# Fitting a minibinder to an actinomycete oxidoreductase

A proline on a target strand sits at the heart of this site, between a hydrophobic patch and a tryptophan. The target is a deazaflavin-dependent oxidoreductase of the nitroreductase family, from Actinomycetes, and a 63-residue minibinder meets it mainly with its first and fourth helices.

Target sequence: MIAIHRRTGDRVAGMDLLYLTTVGARTGRERVSPMARFADGDGAWLVVASNNGSDKHPAWYHNLRAHPDQLSFEVGGKRVPARAEELAGAEREAAMQRITASQPRFGQYVRKTARTLPVIRLTAR

Starting binder: SEQARYLKRLFALIAKGKPSHAPEIAELLRKLGLGHIKAADVLKNRPEYVFKIISEMQENNAD

This is the structural model for those sequences.
């Protein structure tokens, strides 16, 4: 018996997506960024500021740092106000290993740059 | 927001992967400022172009 576990609209080509809304660091405008999401238990999600392995952080990471009290994310059509926590040390490393095991492309990003890729835990606030 | 609506519909159509959706995929790409990406190329290599679209949207939101 094939079990049906698809989430329509959030899953594409084997990848689960989340839509993060941040406030532009310079402009003050809301910006929506699609990104891969990884389950972290208890309704929490991990996202990675990989910028395809570039040496520069993506704009959404800077926006998040500038306006941390003005975040929301959407999963499964439900948008919620969010809290962000940047993982550090061994916790970040363990999370990145799980993420890379799930999506090997992220291992390629790690090897492409000397920048330590931020891993952000998103929770509903 | 309107961008979030376009993105969700775009990725839903890409997830279905039907050639008959190519005109709507092209229209959504154009509305998102991604008209340089051809719907036919997206349908030929969906995982790579999903990442390309994600990357370009994250850069289009740069301030």
């Amino acid at each position: 018996m094939i079990a049906i576990h698809r989430r329509t609209g959030d899953r594409v080509a084997g990848m689960d997506l989340l839509y993060l809304t941040t406030v532009g660091a310079r402009t003050g405008r809301e910006r929506v960024s699609p990104m891969a999401r990884f389950a972290d238990g208890d309704g929490a999600w991990l996202v990675v500021a990989s910028n395809n392995g570039s040496d520069k952080h993506p704009a959404w990471y800077h926006n998040l740092r500038a306006h941390p009290d003005q975040l929301s994310f959407e999963v499964g059509g439900k948008r919620v106000p969010a809290r962000a926590e940047e993982l550090a040390g061994a916790e970040r490393e363990a999370a990145m290993q799980r993420i890379t095991a799930s999506q090997p492309r992220f291992g390629q990003y790690v090897r492409k740059t000397a920048r330590t890729l931020p891993v952000i835990r998103l929770t509903a606030r | 927001s309107e961008q979030a609506r376009y993105l969700k519909r775009l990725f839903a159509l890409i997830a279905k992967g039907k050639p008959s959706h190519a005109p709507e995929i092209a229209e959504l790409l154009r509305k998102l400022g991604l008209g340089h990406i051809k719907a036919a190329d997206v349908l030929k290599n969906r995982p790579e172009y999903v990442f390309k679209i994600i990357s370009e949207m994250q850069e289009n939101n740069a301030d």

Every structure and outcome here is a model's prediction, unverified by experiment. Each step makes swaps in the reference, the best binder so far, and these carry forward only if the variant outranks it.

## The hydrophobic patch and its neighbours

Problem: Binder R46 grazes target A13, V50 rests on target V12 and M15, and M57 on target P34. How does R46V/V50F/M57V compare with the reference?

Solution: It probably matches it. F50 also reaches target A13 and L17, and V57 keeps P34, but V46 has no steady partner and binder E48 loses its salt bridge to target R105.

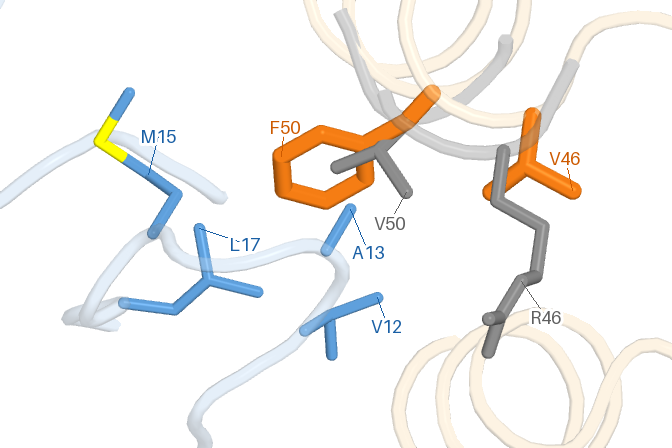
V50F and R46V beside target V12, A13, M15 and L17, with old side chains gray, new ones orange and target residues blue. These views use one predicted model apiece and draw its polar contacts as dashes; the text follows the consensus of the predictions, so the two can differ.

Problem: Binder S1 brushes target V32, K8 meets target Y19 and E74, and Q58 hydrogen-bonds to target W60 and the P34 backbone. True or false: S1V/K8Y/Q58F boosts affinity.

Solution: False; predicted affinity falls sharply. F58 gains nonpolar contact but loses the hydrogen bonds, Y8 trades an E74 salt bridge for a hydrogen bond, and V1 sits free. Lost polar pairing may be responsible, though no swap is isolated.

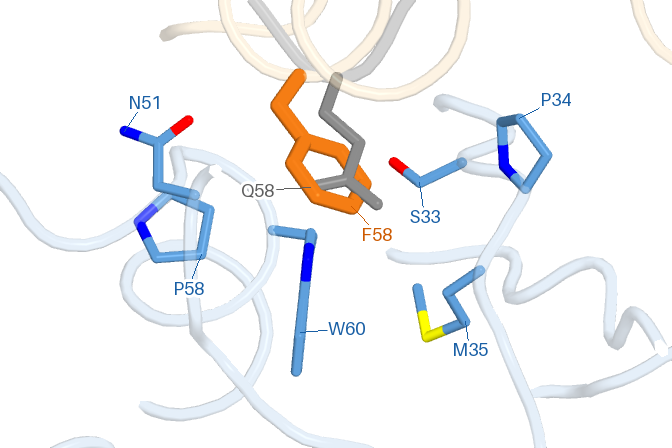
Q58F among target S33, P34, M35, N51, P58 and W60.

Problem: Binder A15 touches target V12, and M57 touches target P34. Would A15E/M57L improve the binder?

Solution: No, the predicted change is lateral. Both contacts persist and E15 bonds to the target A13 backbone, while binder A4 leaves target V32, perhaps offsetting that gain.

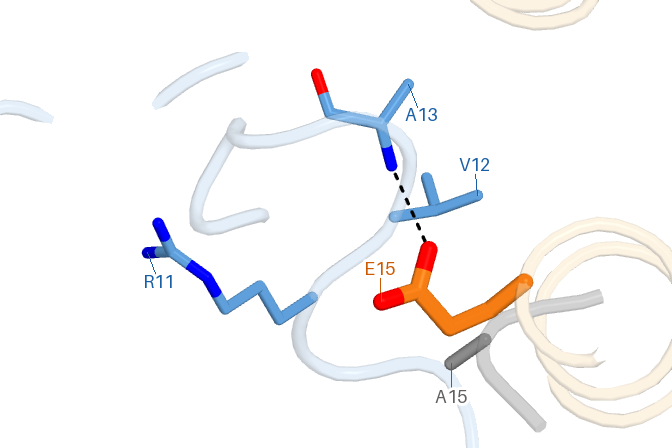
A15E near target R11, V12 and A13.

## Around the binder's tail

Problem: Binder I14 touches target V12, while N61 lies against target R31 and bonds to S33 and the V32 backbone. What does I14V/N61S do to engagement?

Solution: Probably nothing. V14 loses its contact. S61 keeps R31 and S33 and exchanges the V32 bond for bonds to target W60 and N63, which may compensate.

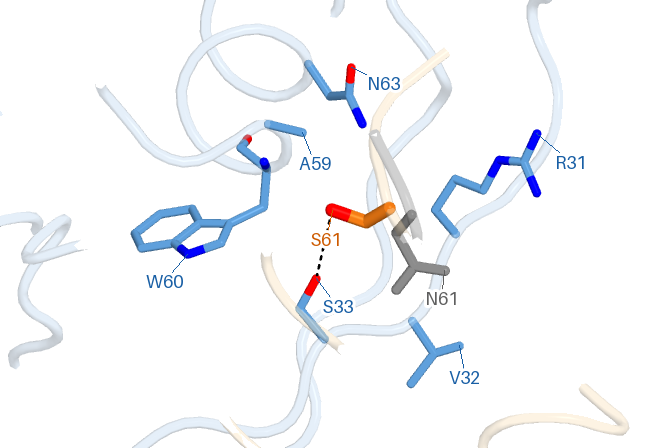
N61S with target R31, V32, S33, W60 and N63.

Problem: Binder E48 and D63 form salt bridges with target R105 and R31 respectively, and D63 also holds the target's G24–T27 loop. Is E48K/D63E favourable or unfavourable?

Solution: Neither; it looks neutral in the model. The bridges vanish, while E63 holds the loop backbone to backbone. These charge pairs appear dispensable.

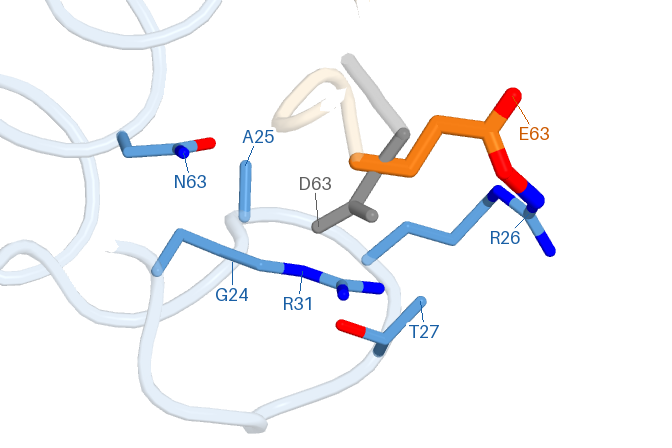
D63E beside target G24, A25, R26, T27 and R31.

## Where both helices meet the target

Problem: Binder F11 nestles among target V12, L17, Y19 and P34. Is the effect of F11H on affinity positive, negative or null?

Solution: Negative, by a large predicted margin. H11 retains only V12, and nearby contacts loosen. The smaller, more polar ring probably suits this hydrophobic surface poorly.

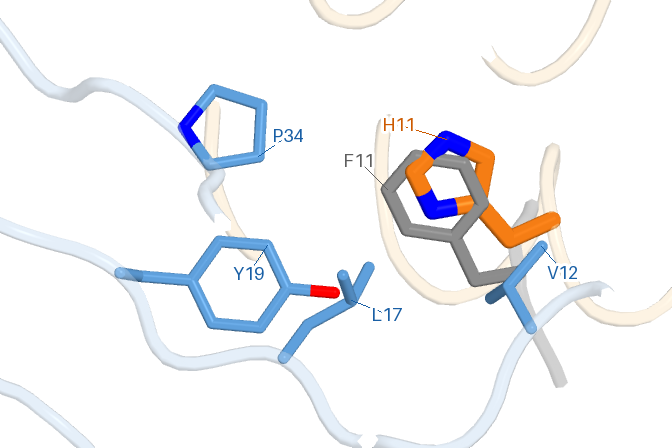
F11H among target V12, L17, Y19 and P34.

Problem: Binder S1 and R46 skim target V32 and A13 respectively, and I54 covers target M15 and P34. How does S1R/R46Y/I54V fare against the reference?

Solution: It probably draws level. Y46 bonds to the A13 backbone, but the shorter V54 loses M15, and R1 approaches the like charge of target R79. Gains and losses may cancel.

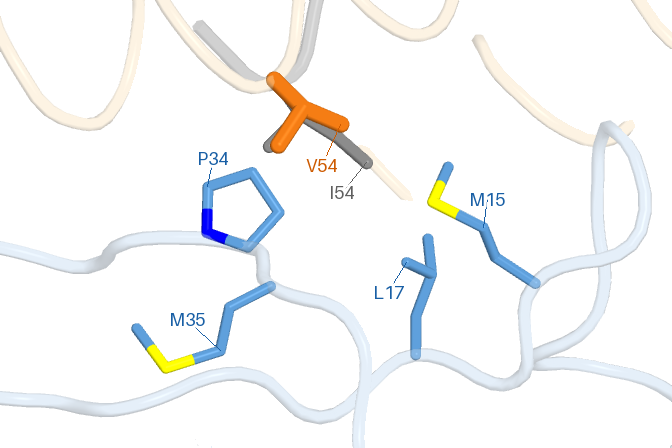
I54V near target M15, L17, P34 and M35.

Problem: Binder F11 fills the patch around target L17, and F51 lies on target M15 and R105. True or false: F11A/F51I raises affinity.

Solution: False; computed affinity goes down. A11 only grazes target V12, and I51 keeps just R105. Lost hydrophobic contact is a likely cause, though the contacts do not explain why F11H costs more.

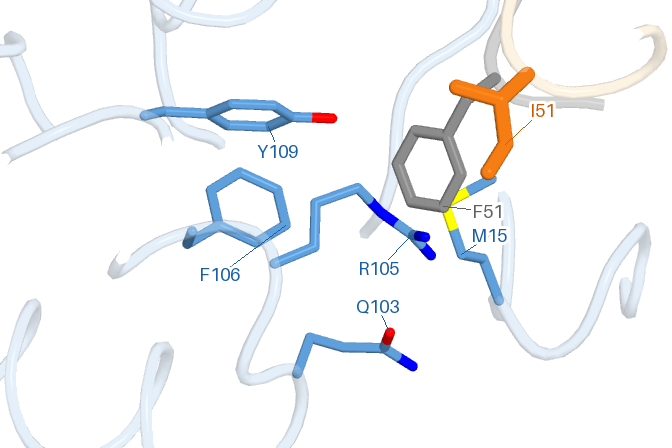
F51I with target M15, R105, F106 and Y109.

Problem: Binder L7 touches target P34, A15 touches target V12, and F51 spans target M15 and R105. Would moving to L7Q/A15G/F51Q help?

Solution: Yes, it is a predicted improvement and becomes the reference. Q7 keeps P34, adds target Y19 and bonds to the V32 backbone, while Q51 adds a bond to target Y109. G15 scarcely reaches V12. Binder Q3 now bonds to the backbone of target E30 and V32. Satisfying that strand's backbone may help, but no single swap can take the credit.

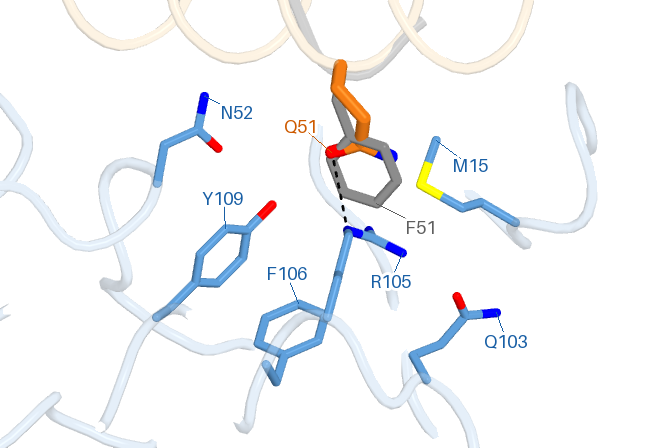
F51Q with target M15, N52, R105 and Y109.

Problem: Binder K8 leans on target Y19 and pairs with E74, while Q51 contacts target M15, R105 and Y109. What follows for engagement from K8M/Q51P?

Solution: Probably stronger engagement, and both swaps carry forward. M8 keeps Y19 without the salt bridge. P51 keeps R105 and its backbone bonds to target N52, which binder S55 also touches. With other contacts lost, the cause of the gain is unclear.

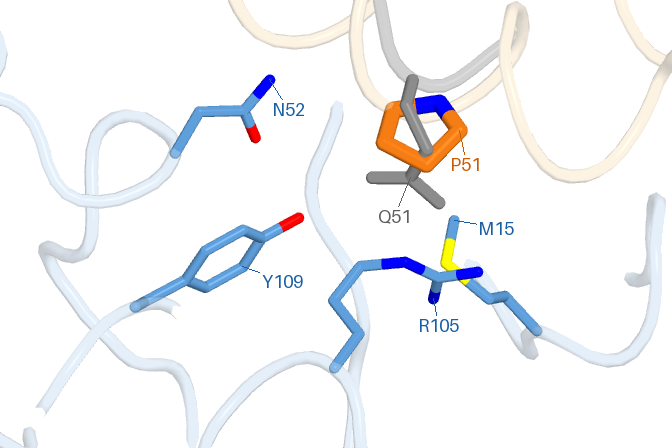
Q51P beside target M15, N52, R105 and Y109.

## The central proline and the tryptophan

Problem: Binder Q58 hydrogen-bonds to target W60 and the P34 backbone. Is Q58R favourable or unfavourable for binding?

Solution: Strongly unfavourable, the model predicts. R58 keeps the P34 bond and finds target N52, but abandons W60. Glutamine's shorter, neutral amide seems better suited to linking P34 and W60.

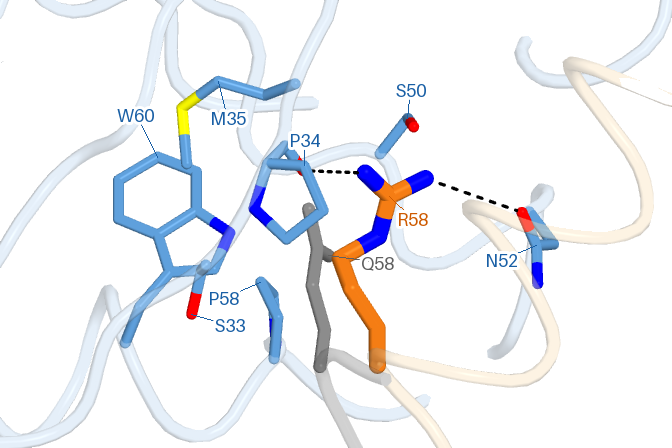
Q58R among target S33, P34, N52 and W60.

Problem: Binder R46 skims target A13, V50 covers target V12, A13 and M15, and Q58 links target P34 and W60. Is the effect of R46L/V50W/Q58Y positive, negative or null?

Solution: The predicted effect is heavily negative. L46 makes little contact, and W50 reaches target L17. Y58 bonds to P34 and touches W60 without bonding to it. That bond is missing in every replacement of Q58, making it the leading suspect.

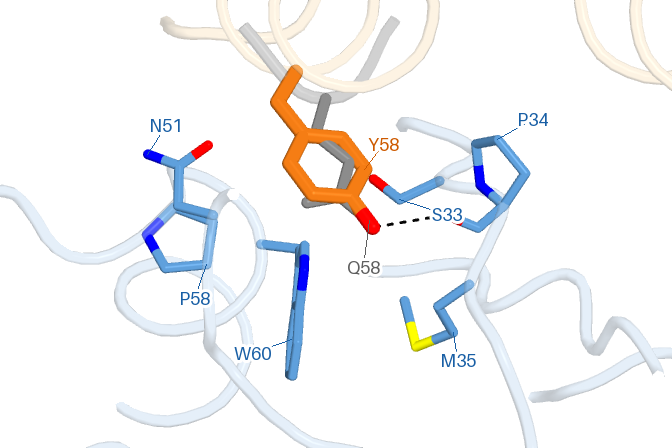
Q58Y among target S33, P34, P58 and W60.

Problem: Binder Q7 bonds to the target V32 backbone, F11 sits among target V12, L17, Y19 and P34, and R46 grazes target A13. How does Q7N/F11L/R46F compare with the reference?

Solution: It probably underperforms by a wide margin. F46 settles on A13, but N7 loses the bond and L11 loses V12 and L17. Both smaller side chains may simply lack the reach.

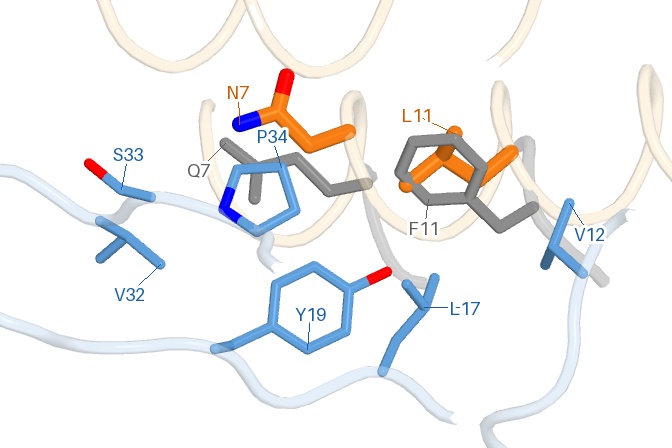
F11L and Q7N with target V12, L17, Y19, V32 and P34.

Problem: Binder M57 rests against target P34. True or false: M57I boosts affinity.

Solution: True, predicted affinity rises, and I57 joins the reference. It touches the same proline, so the contacts do not explain the gain; a less flexible, branched side chain may sit there more steadily.

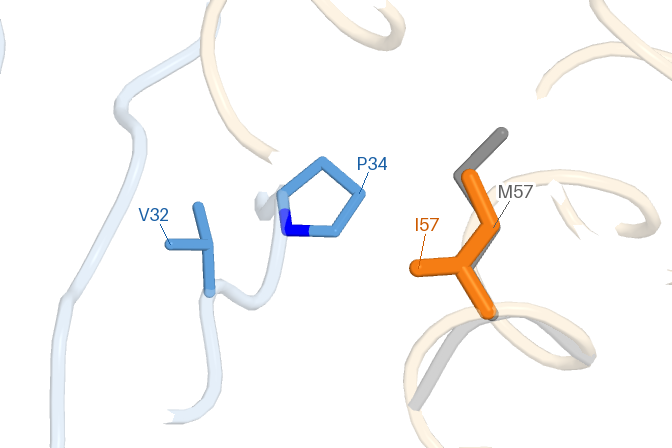
M57I beside target V32 and P34.

Problem: Binder R46 brushes target A13, and I57 lies on target P34. Would R46K/I57V be an improvement?

Solution: No, the model sees a sideways move. Both contacts persist, suggesting that valine can also serve against the proline.

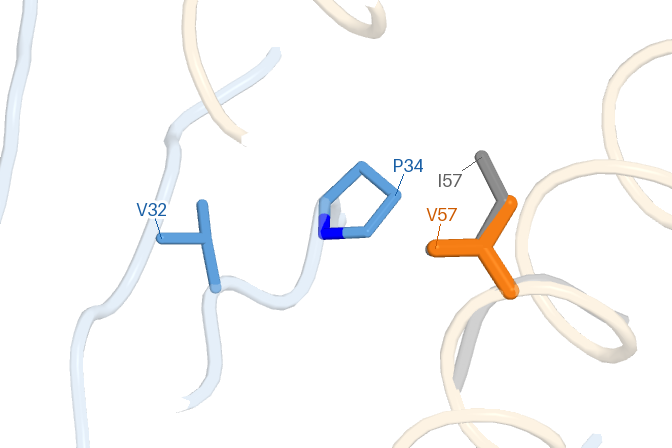
I57V beside target V32 and P34.

## The strands beside the first helix

Problem: Binder M8 now touches target Y19 and E74, A12 has no steady partner, and P51 meets target R105. What does M8K/A12R/P51Q do to engagement?

Solution: Probably no change. K8 restores the E74 salt bridge, Q51 keeps R105, and R12 stays free. Undoing K8M/Q51P has no evident cost in this setting, so neither M8 nor P51 appears essential.

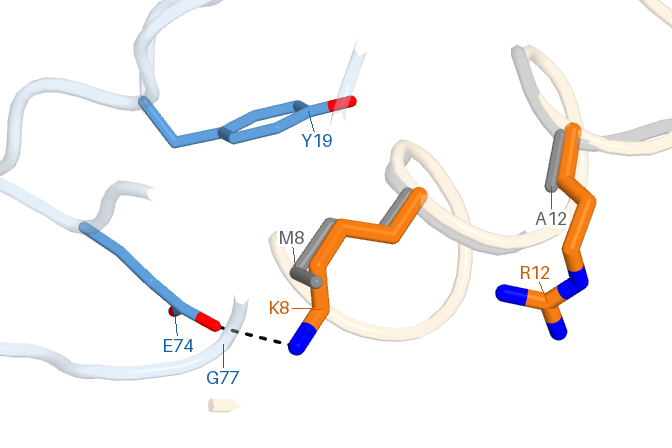
M8K and A12R near target Y19, E74 and G77.

Problem: Binder Q7 contacts target Y19, V32 and P34, while S55 lightly touches target N51 and N52. Is Q7W/S55Y favourable or unfavourable?

Solution: It is predicted to be very unfavourable. W7 retains the V32 backbone bond and Y55 reaches target N52 and Y109, but binder Q58 loses its bond to target W60. The added bulk may disturb the fit.

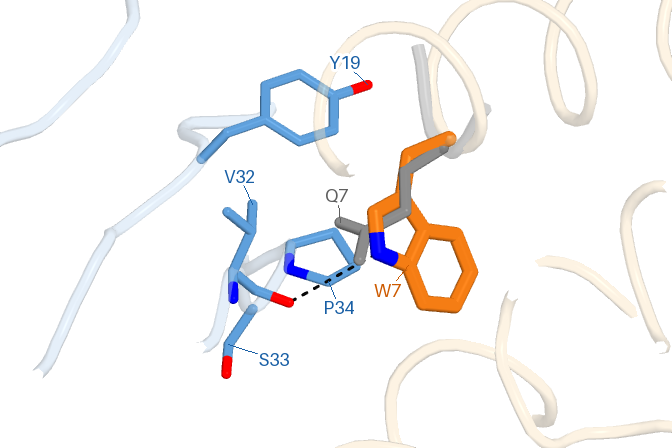
Q7W with target Y19, V32, S33 and P34.

Problem: Binder Q3 bonds to the backbone of target E30 and V32, and Q7 to that of V32. Is the effect of Q3Y/Q7I on affinity positive, negative or null?

Solution: Null, as modelled. Y3 disengages, and I7 lies on target Y19 and P34. The backbone bonds appear optional, perhaps because hydrophobic contact substitutes for them.

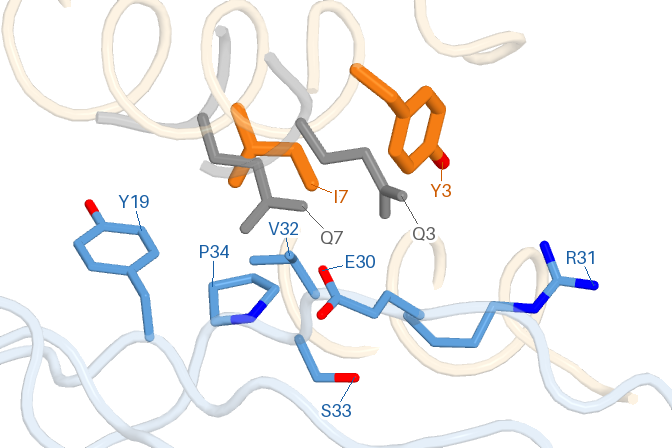
Q7I and Q3Y along target Y19, E30, V32 and P34.

## The whole interface

The best design differs from the start by L7Q/K8M/A15G/F51P/M57I and ranks far above it in the predictions.

Final binder: SEQARYQMRLFALIGKGKPSHAPEIAELLRKLGLGHIKAADVLKNRPEYVPKIISEIQENNAD

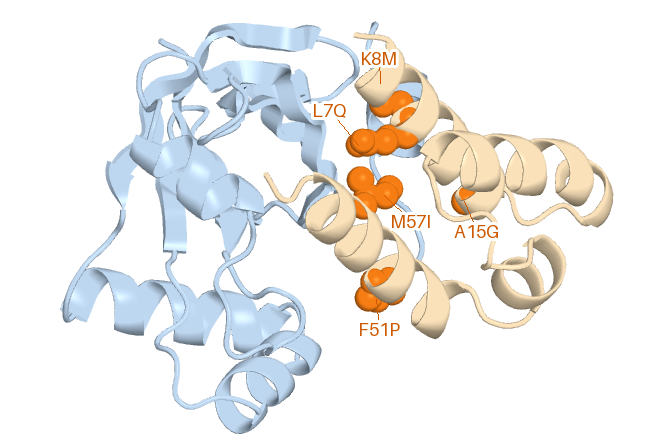
The final complex, with the target pale blue, the binder pale orange and side chains that differ from the start as orange spheres.

The predictions favour an interface carried by binder positions 11 and 58: phenylalanine on target V12, L17, Y19 and P34, and glutamine bonding to target W60 and the P34 backbone. A branched hydrophobic residue at binder position 57 suits P34, with isoleucine giving the only gain traced to a single swap.

Elsewhere on the binder there is latitude. Position 7 accepts glutamine or isoleucine, 8 methionine or lysine, and 51 proline or glutamine, while the salt bridges seem optional. The predictions argue against a smaller or more polar residue at 11, an aromatic residue or arginine at 58, and large rings at 7 and 55 together. New contacts are not expected to repay the loss of the hydrogen bond to target W60.